# Tuning a nanobody against a Deinococcus outer membrane protein

The target is an outer membrane protein beta-barrel domain-containing protein from Deinococcus.

Target sequence: MMNFLRNAALTALLAAGTSAGAASYIGLYSPLIGVQYQQDLDPQSALRFGAGLPLGSVGGESSSFLLSGDAAYLYRLTAGTSSYVPYLGAGLGLTAFTGTNTTLIFNAGVLLGLEYHFTDRLNTAYEFGFGPAWSPESPTVLFAPSFRVGLNYRL

Starting nanobody, numbered sequentially along its chain: QVQLQESGGGLVQAGGSLRVSCAASGRTGIILNTAWFRQAPGKEREFLAAMDGGGGTNYGDSVRGRFTISRDYAKNSVDLQLDGLRPEDTAVYYCAAHVLEADDGWLGLKEYWGQGTQVTVSS

Predicted structure:
């Protein structure tokens, strides 16, 4: 389904419209190779949106593809001037396994992370999360930790 | 973590039918798809049919219209109905699955294969 790109664009427009004057960031993240957009709502709160592809699963299975998208609410635990800013958050994600037909995997979790600000315009974030992953077509729910390293540039 | 077991093979006369089943057991994991293959002596393994988690199906050209893949929720299996069997359908039939698992602290995609079940079609 191609609505992911439209929904991401609509979400970014809504975030921009609700946050005039607050900082906006564009960035990259790993271990999925992806792009992310972060919109501060105030000095402590932000919304973040990402889209990515799985990295390096080249193991001879040529018919399948994971495409991921996510959204998170982030809350910084300090508003001071430190280069290190710890934060908490909650996120939701959707991953599409695109073989013969599309299989959808949803995930949710709580997040704990640390922003490191190199400059007023450039930061990196190290993030861990934990929560369920599931598919509507399966009774199984998986619980797993996650990690994310992001690099953000303020627009 | 996931174990796949085929069953339902055997000897059948040409023109007959047979149903092979692929039962998944073990704990953990979301099965993303299940596929059936076969391998006859001296030949390469051939794709027959696949079913993904959303119920979508795909068939190999040589068996389209004769074989039907389906899910049996009561047995927790993915079955392949073999109709109109011919002597050239004689082979070992294998199932395989891709499974999303929580392994070593990260979600991973793994591929599992069953041991195979023999189907023999006599003329």
């Amino acid at each position: 389904m191609m609505n992911f790109l439209r929904n991401a664009a609509l979400t970014a427009l809504l975030a921009a419209g609700t946050s005039a004057g607050a900082a906006s960031y564009i960035g990259l993240y790993s271990p999925l190779i992806g792009v992310q957009y972060q919109q501060d709502l105030d000095p402590q709160s932000a919304l973040r949106f990402g889209a990515g592809l799985p990295l390096g699963s080249v193991g001879g299975e040529s018919s399948s593809f994971l495409l991921s998208g996510d959204a998170a609410y982030l809350y910084r635990l300090t508003a001071g001037t430190s280069s290190y800013v710890p934060y908490l958050g909650a996120g939701l994600g959707l991953t599409a396994f695109t073989g013969t037909n599309t299989t959808l995997i949803f995930n949710a979790g709580v997040l704990l992370g640390l922003e490191y600000h190199f400059t007023d315009r450039l930061n990196t974030a190290y993030e861990f999360g934990f929560g369920p992953a599931w598919s509507p077509e399966s009774p199984t729910v998986l619980f797993a930790p996650s990690f994310r390293v992001g690099l953000n540039y303020r627009l | 973590q996931v174990q796949l077991q085929e069953s339902g093979g055997g000897l059948v006369q040409a023109g007959g039918s047979l149903r092979v089943s692929c039962a998944a057991s073990g704990r953990t994991g979301i099965i993303l798809n299940t596929a059936w293959f076969r391998q006859a002596p001296g030949k390469e393994r051939e794709f027959l049919a696949a079913m993904d988690g959303g119920g979508g199906t795909n068939y190999g050209d040589s068996v389209r219209g004769r074989f039907t893949i389906s899910r049996d929720y009561a047995k927790n299996s993915v079955d392949l109905q073999l109709d109109g069997l011919r002597p050239e359908d004689t082979a070992v039939y294998y199932c395989a699955a891709h499974v999303l698992e929580a392994d070593d602290g990260w979600l991973g995609l793994k591929e599992y294969w069953g041991q195979g079940t023999q189907v023999t079609v006599s003329s």

Every structure and every effect on binding described here is a computed prediction, not a measurement.

## Round 1: Ala102→Leu

Ala102, in the binder's CDR3 loop, only brushes the target's Leu142, Phe143 and Ala144. The leucine variant is predicted to engage the target more strongly than the starting design does.

Leu102 packs against target Ala144, probably because the longer nonpolar side chain spans a gap that a methyl group cannot. This design becomes the current lead.

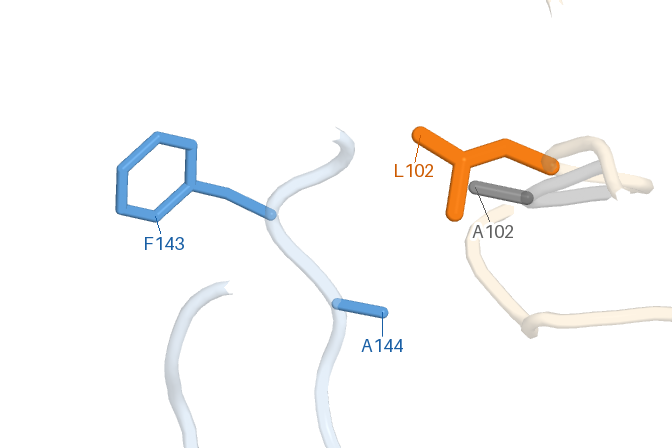
Ala102→Leu beside target Phe143 and Ala144, with the old side chain gray, the new one orange and target residues blue. These views use one predicted model apiece and draw its polar contacts as dashes; the description keeps to bonds found in a majority of the models.

## Round 2: Leu32→Tyr

Leu32 in CDR1 rests against target Phe97 and Ile105 and makes a backbone hydrogen bond to Thr103. Modelling tyrosine here suggests far poorer binding.

The variant has no reliable pose on the target. A rigid ring with a polar tip may be too much for this nonpolar spot, and Leu32 stays.

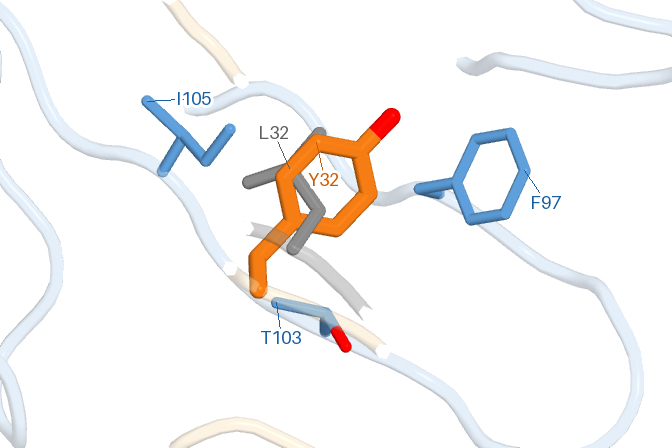
Leu32→Tyr with target Phe97, Thr103 and Ile105.

## Round 3: Ile30→Leu

Ile30 in CDR1 nestles against target Trp134, Thr140 and Leu142. If you swap it for leucine, predicted binding goes down.

The binder's placement becomes uncertain. Since the two side chains are isomers, the likely issue is shape: isoleucine branches closer to the backbone. The current lead keeps Ile30.

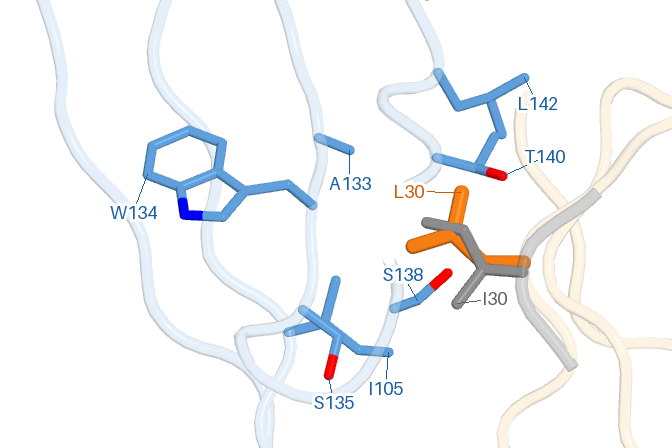
Ile30→Leu near target Trp134, Ser138, Thr140 and Leu142.

## Round 4: Asp52→Ser + Leu107→Asn

Asp52 in CDR2 leans on target Asn101, while Leu107 in CDR3 covers target Leu142 and Ala144. Together, these mutations are a large predicted loss for binding.

No dependable complex emerges, and both are dropped. Putting a polar amide against nonpolar side chains is a plausible cost, but its effect cannot be separated from the serine's.

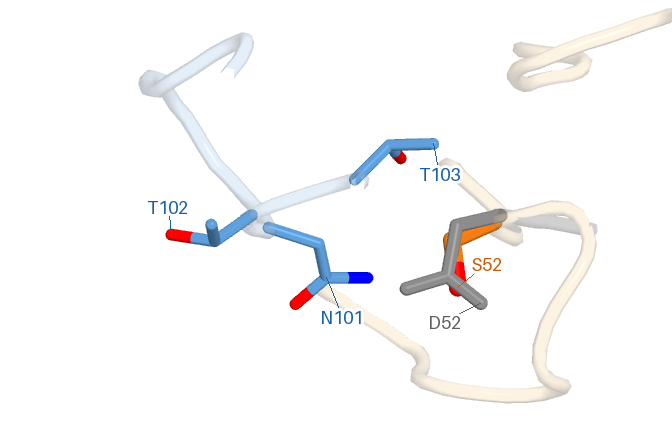
Asp52→Ser, overlaid on the earlier design's pose, with target Asn101, Thr102 and Thr103.

## Round 5: Glu101→Trp + Leu102→Tyr

In CDR3, Glu101 grazes target Leu142, and Leu102 sits against target Ala144. As I read the prediction, this pair is a major loss for binding.

The model cannot settle on a binding position. Adjacent aromatic rings may crowd the target's strand, although either alone could be responsible. Neither is kept.

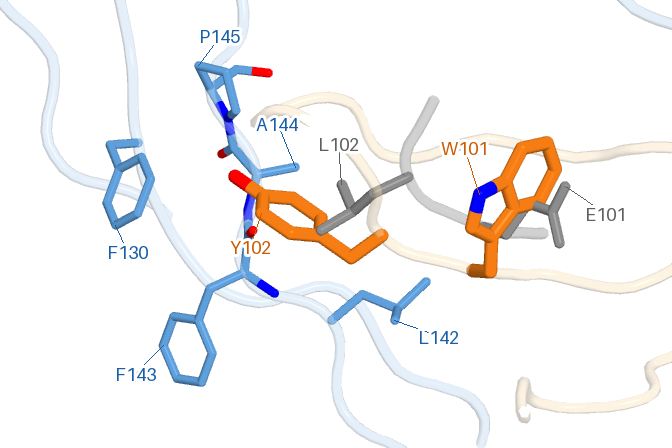
Glu101→Trp + Leu102→Tyr, overlaid on the earlier design's pose, near target Leu142, Phe143 and Ala144.

## Round 6: Gly29→Asn

Gly29 in CDR1, which makes a backbone hydrogen bond to target Thr140, becomes asparagine. The binder's predicted grip remains about as it was.

Asn29 only skims target Thr140 and Leu142, and elsewhere binder Leu109 settles against target Leu66. The new side chain seems too peripheral to add much, and it is not carried forward.

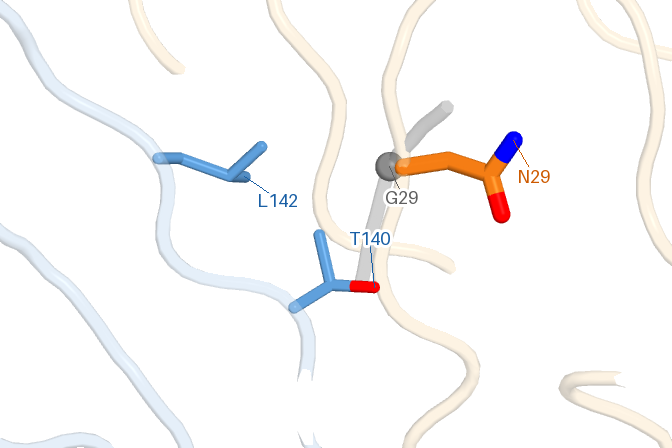
Gly29→Asn with target Thr140 and Leu142.

## Round 7: Asp52→Tyr + Leu109→Ile

Binder Asp52 contacts target Asn101, while Leu109 in CDR3 just reaches target Ser57, Leu66 and Phe97. The double variant is predicted to engage the target far more strongly than the current lead.

Tyr52 lies against target Phe97, Asn101 and Thr102, and Ile109 packs against target Leu66 and Phe97. Binder Ile30 also gains contact with target Ser138, and binder Thr57 forms a backbone hydrogen bond to target Asn101.

The broad ring and the reshaped aliphatic side chain probably enclose Phe97 better, though neither can be credited alone. Both join the current lead.

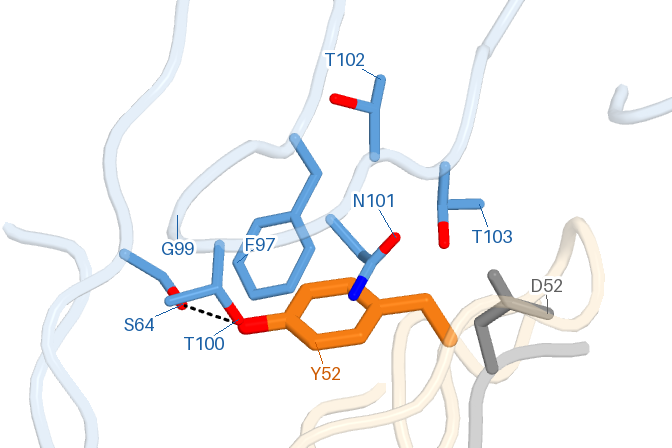
Asp52→Tyr near target Phe97, Asn101 and Thr102.

## Round 8: Ile30→Val

Binder Ile30 now touches target Trp134, Ser138, Thr140 and Leu142. The calculation for valine points to much poorer binding.

No convincing pose is found. Valine keeps isoleucine's branching but is one carbon smaller, so together with the leucine result, this suggests that the site needs both shape and reach. Ile30 stays.

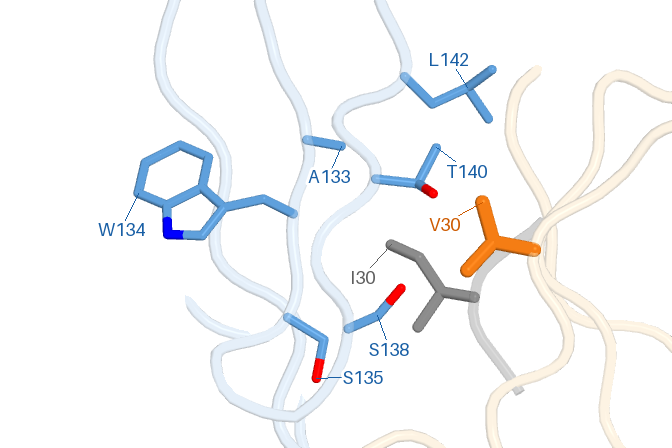
Ile30→Val near target Trp134, Ser138, Thr140 and Leu142.

## Round 9: Trp106→Leu

Trp106 in CDR3 stretches across target Pro145, Ser146 and Phe147. Put leucine there, and computed binding falls.

Leu106 manages only a light touch on Pro145. Other contacts vanish too: binder Phe37, Tyr52 and Asn58 lose their packing against target Glu61, Thr102 and Thr100, respectively. The wide indole ring may both cover this strand and steady the whole binder, and Trp106 is retained.

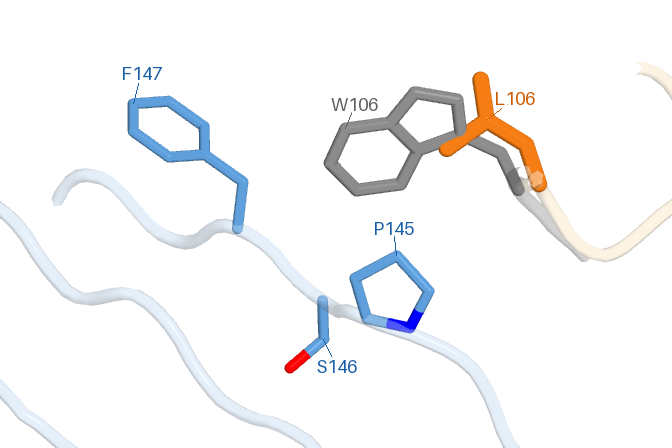
Trp106→Leu with target Pro145, Ser146 and Phe147.

## Round 10: Leu100→Ile

Leu100 in CDR3 presses against target Ile105 and Leu142. Changing it to isoleucine is a heavy loss for modelled binding.

The variant cannot be placed with confidence. It is similarly hydrophobic, so branching next to the backbone probably spoils the fit or the loop's shape. The mutation is discarded.

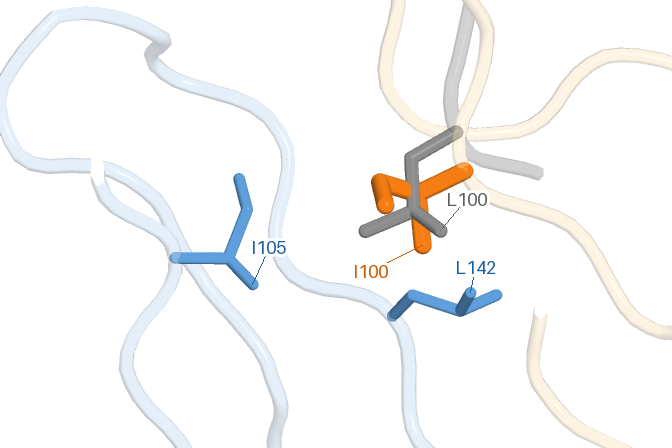
Leu100→Ile with target Ile105 and Leu142.

## Round 11: Glu111→Lys

Glu111 in CDR3 makes glancing contact with target Gly59 and Gly60. I read this charge reversal as a predicted gain for binding.

Lys111 lightly touches target Glu61. Meanwhile, binder Tyr52 picks up target Gly99, and binder His98 loses a hydrogen bond to the backbone of target Gly59. The likely benefit is electrostatic: repulsion from Glu61 turns into attraction, which needs no tight packing. Lys111 enters the current lead.

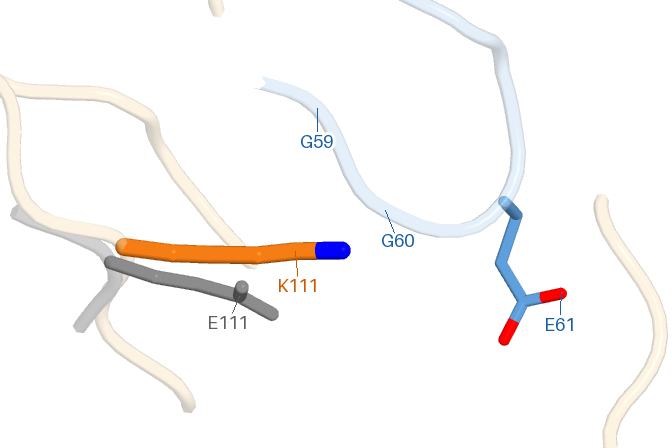
Glu111→Lys with target Gly59, Gly60 and Glu61.

## Round 12: Gly105→Glu + Ile109→Phe

In CDR3, Gly105 brushes target Pro145, and Ile109 fits against target Val58, Leu66 and Phe97. With both replaced, the binder's predicted grip loosens sharply.

There is no trustworthy pose to inspect. Glutamate may restrict a loop that needs glycine's flexibility, or phenylalanine may overfill the nonpolar patch. Both mutations are left behind.

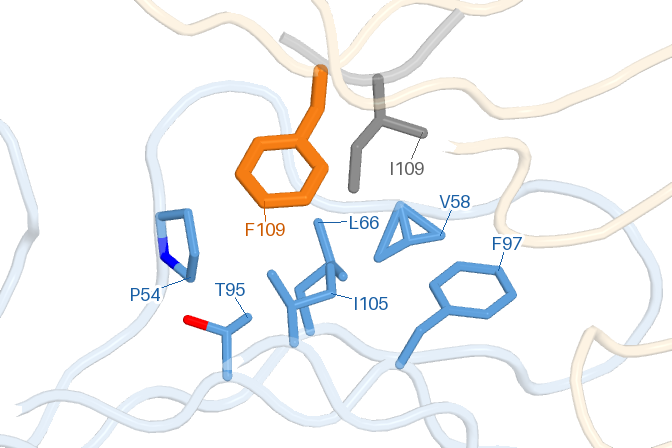
Ile109→Phe near target Val58, Leu66 and Phe97.

## Round 13: Leu107→Ile

Binder Leu107 lies over target Leu142 and Ala144. The isoleucine variant is expected to engage the target less strongly than the current lead.

Ile107 packs against the same residues, so the contacts do not explain the drop. Leu107 remains.

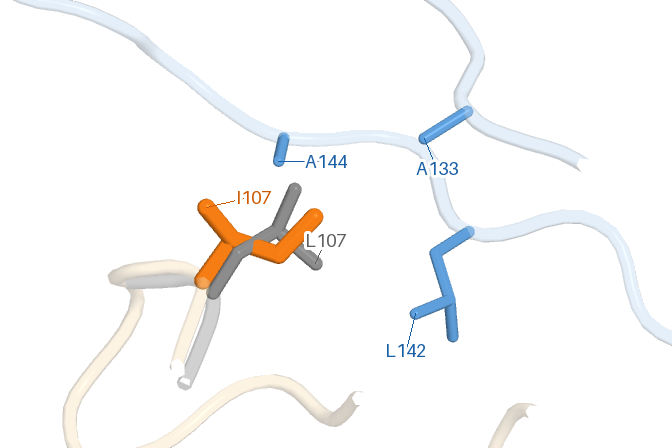
Leu107→Ile with target Ala133, Leu142 and Ala144.

## Round 14: His98→Val

His98 in CDR3 rests on target Phe97. Modelling valine in its place suggests far weaker binding.

Val98 makes no consistent contact with the target, and binder Tyr52 loses its packing against target Gly99. Valine is probably too short to reach Phe97 as histidine's flat ring does. The current lead keeps His98.

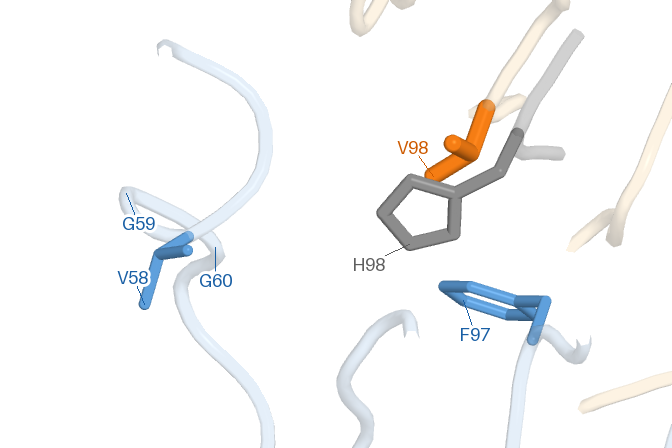
His98→Val with target Val58, Gly59, Gly60 and Phe97.

## Round 15: Asn33→Leu

Asn33 in CDR1 also borders target Phe97. If you make it leucine, predicted binding stays roughly put.

Leu33 keeps that contact, while binder Tyr52 again loses target Gly99, which suggests that the Gly99 contact matters little. Position 33 seems to accept a polar or nonpolar side chain of about this size. Asn33 is kept.

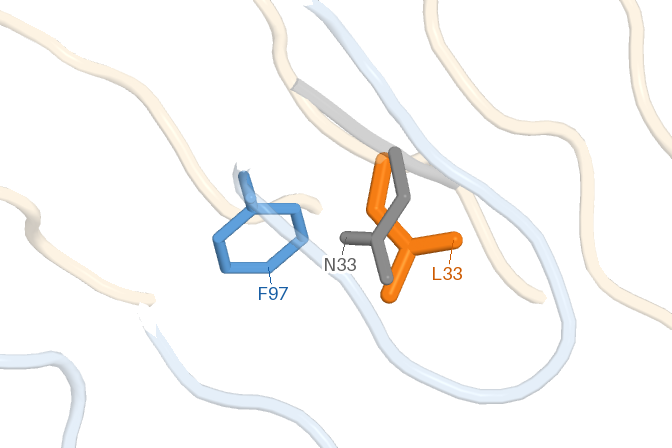
Asn33→Leu with target Phe97.

## Round 16: Leu32→Trp + Gly56→His

Binder Leu32 meets target Phe97 and Ile105 and has its backbone hydrogen bond to Thr103, while Gly56 in CDR2 grazes target Asn101. The pair is a large computed loss for binding.

The model finds no clear arrangement for the complex. Crowding by a ring at position 32 would fit the earlier tyrosine result, although His56 may contribute. Neither mutation is adopted.

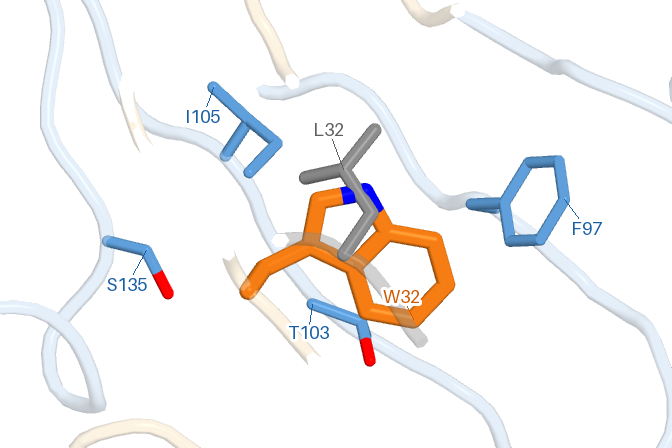
Leu32→Trp near target Phe97, Thr103 and Ile105.

## What this target wants from a binder

The best design carries Asp52→Tyr + Ala102→Leu + Leu109→Ile + Glu111→Lys. It is predicted to bind far better than the starting nanobody, and its interface is modelled with confidence.

Final sequence: QVQLQESGGGLVQAGGSLRVSCAASGRTGIILNTAWFRQAPGKEREFLAAMYGGGGTNYGDSVRGRFTISRDYAKNSVDLQLDGLRPEDTAVYYCAAHVLELDDGWLGIKKYWGQGTQVTVSS

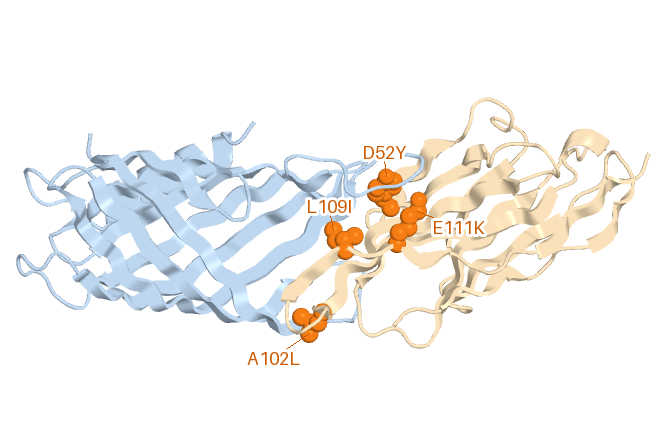
The final complex, with the target pale blue, the binder pale orange and the side chains that differ from the start as orange spheres.

The predictions favor close, mostly nonpolar coverage of two neighboring areas. One centers on target Phe97, which is surrounded by binder Leu32, Asn33, Tyr52, His98 and Ile109. Here they prefer leucine to a large ring at 32 and histidine to valine at 98, while 33 is more forgiving. Tyrosine at 52 and isoleucine at 109 are favored as a pair. Alongside, binder Tyr52 hydrogen bonds to the backbone of target Thr100, and backbone hydrogen bonds link binder Leu32 and Gly53 to target Thr103, and binder Thr57 to target Asn101.

The other area runs from target Trp134 and Ile105 across Leu142 and Ala144 to Phe147. It favors specific aliphatic shapes on the binder: isoleucine at 30 and leucine at 100, 102 and 107, with a broad tryptophan at 106. At the edge of the interface, a positive charge at binder position 111 appears to suit target Glu61.

The predictions argue against shrinking the binder's side chains at 30, 98 or 106, and against treating leucine and isoleucine as interchangeable. Aromatics at 101, 102 or 109, serine at 52, histidine at 56, glutamate at 105 and asparagine at 107 also call for caution, though each appears only in a double mutation. On this target, added hydrophobic bulk seems to help only where its shape fits.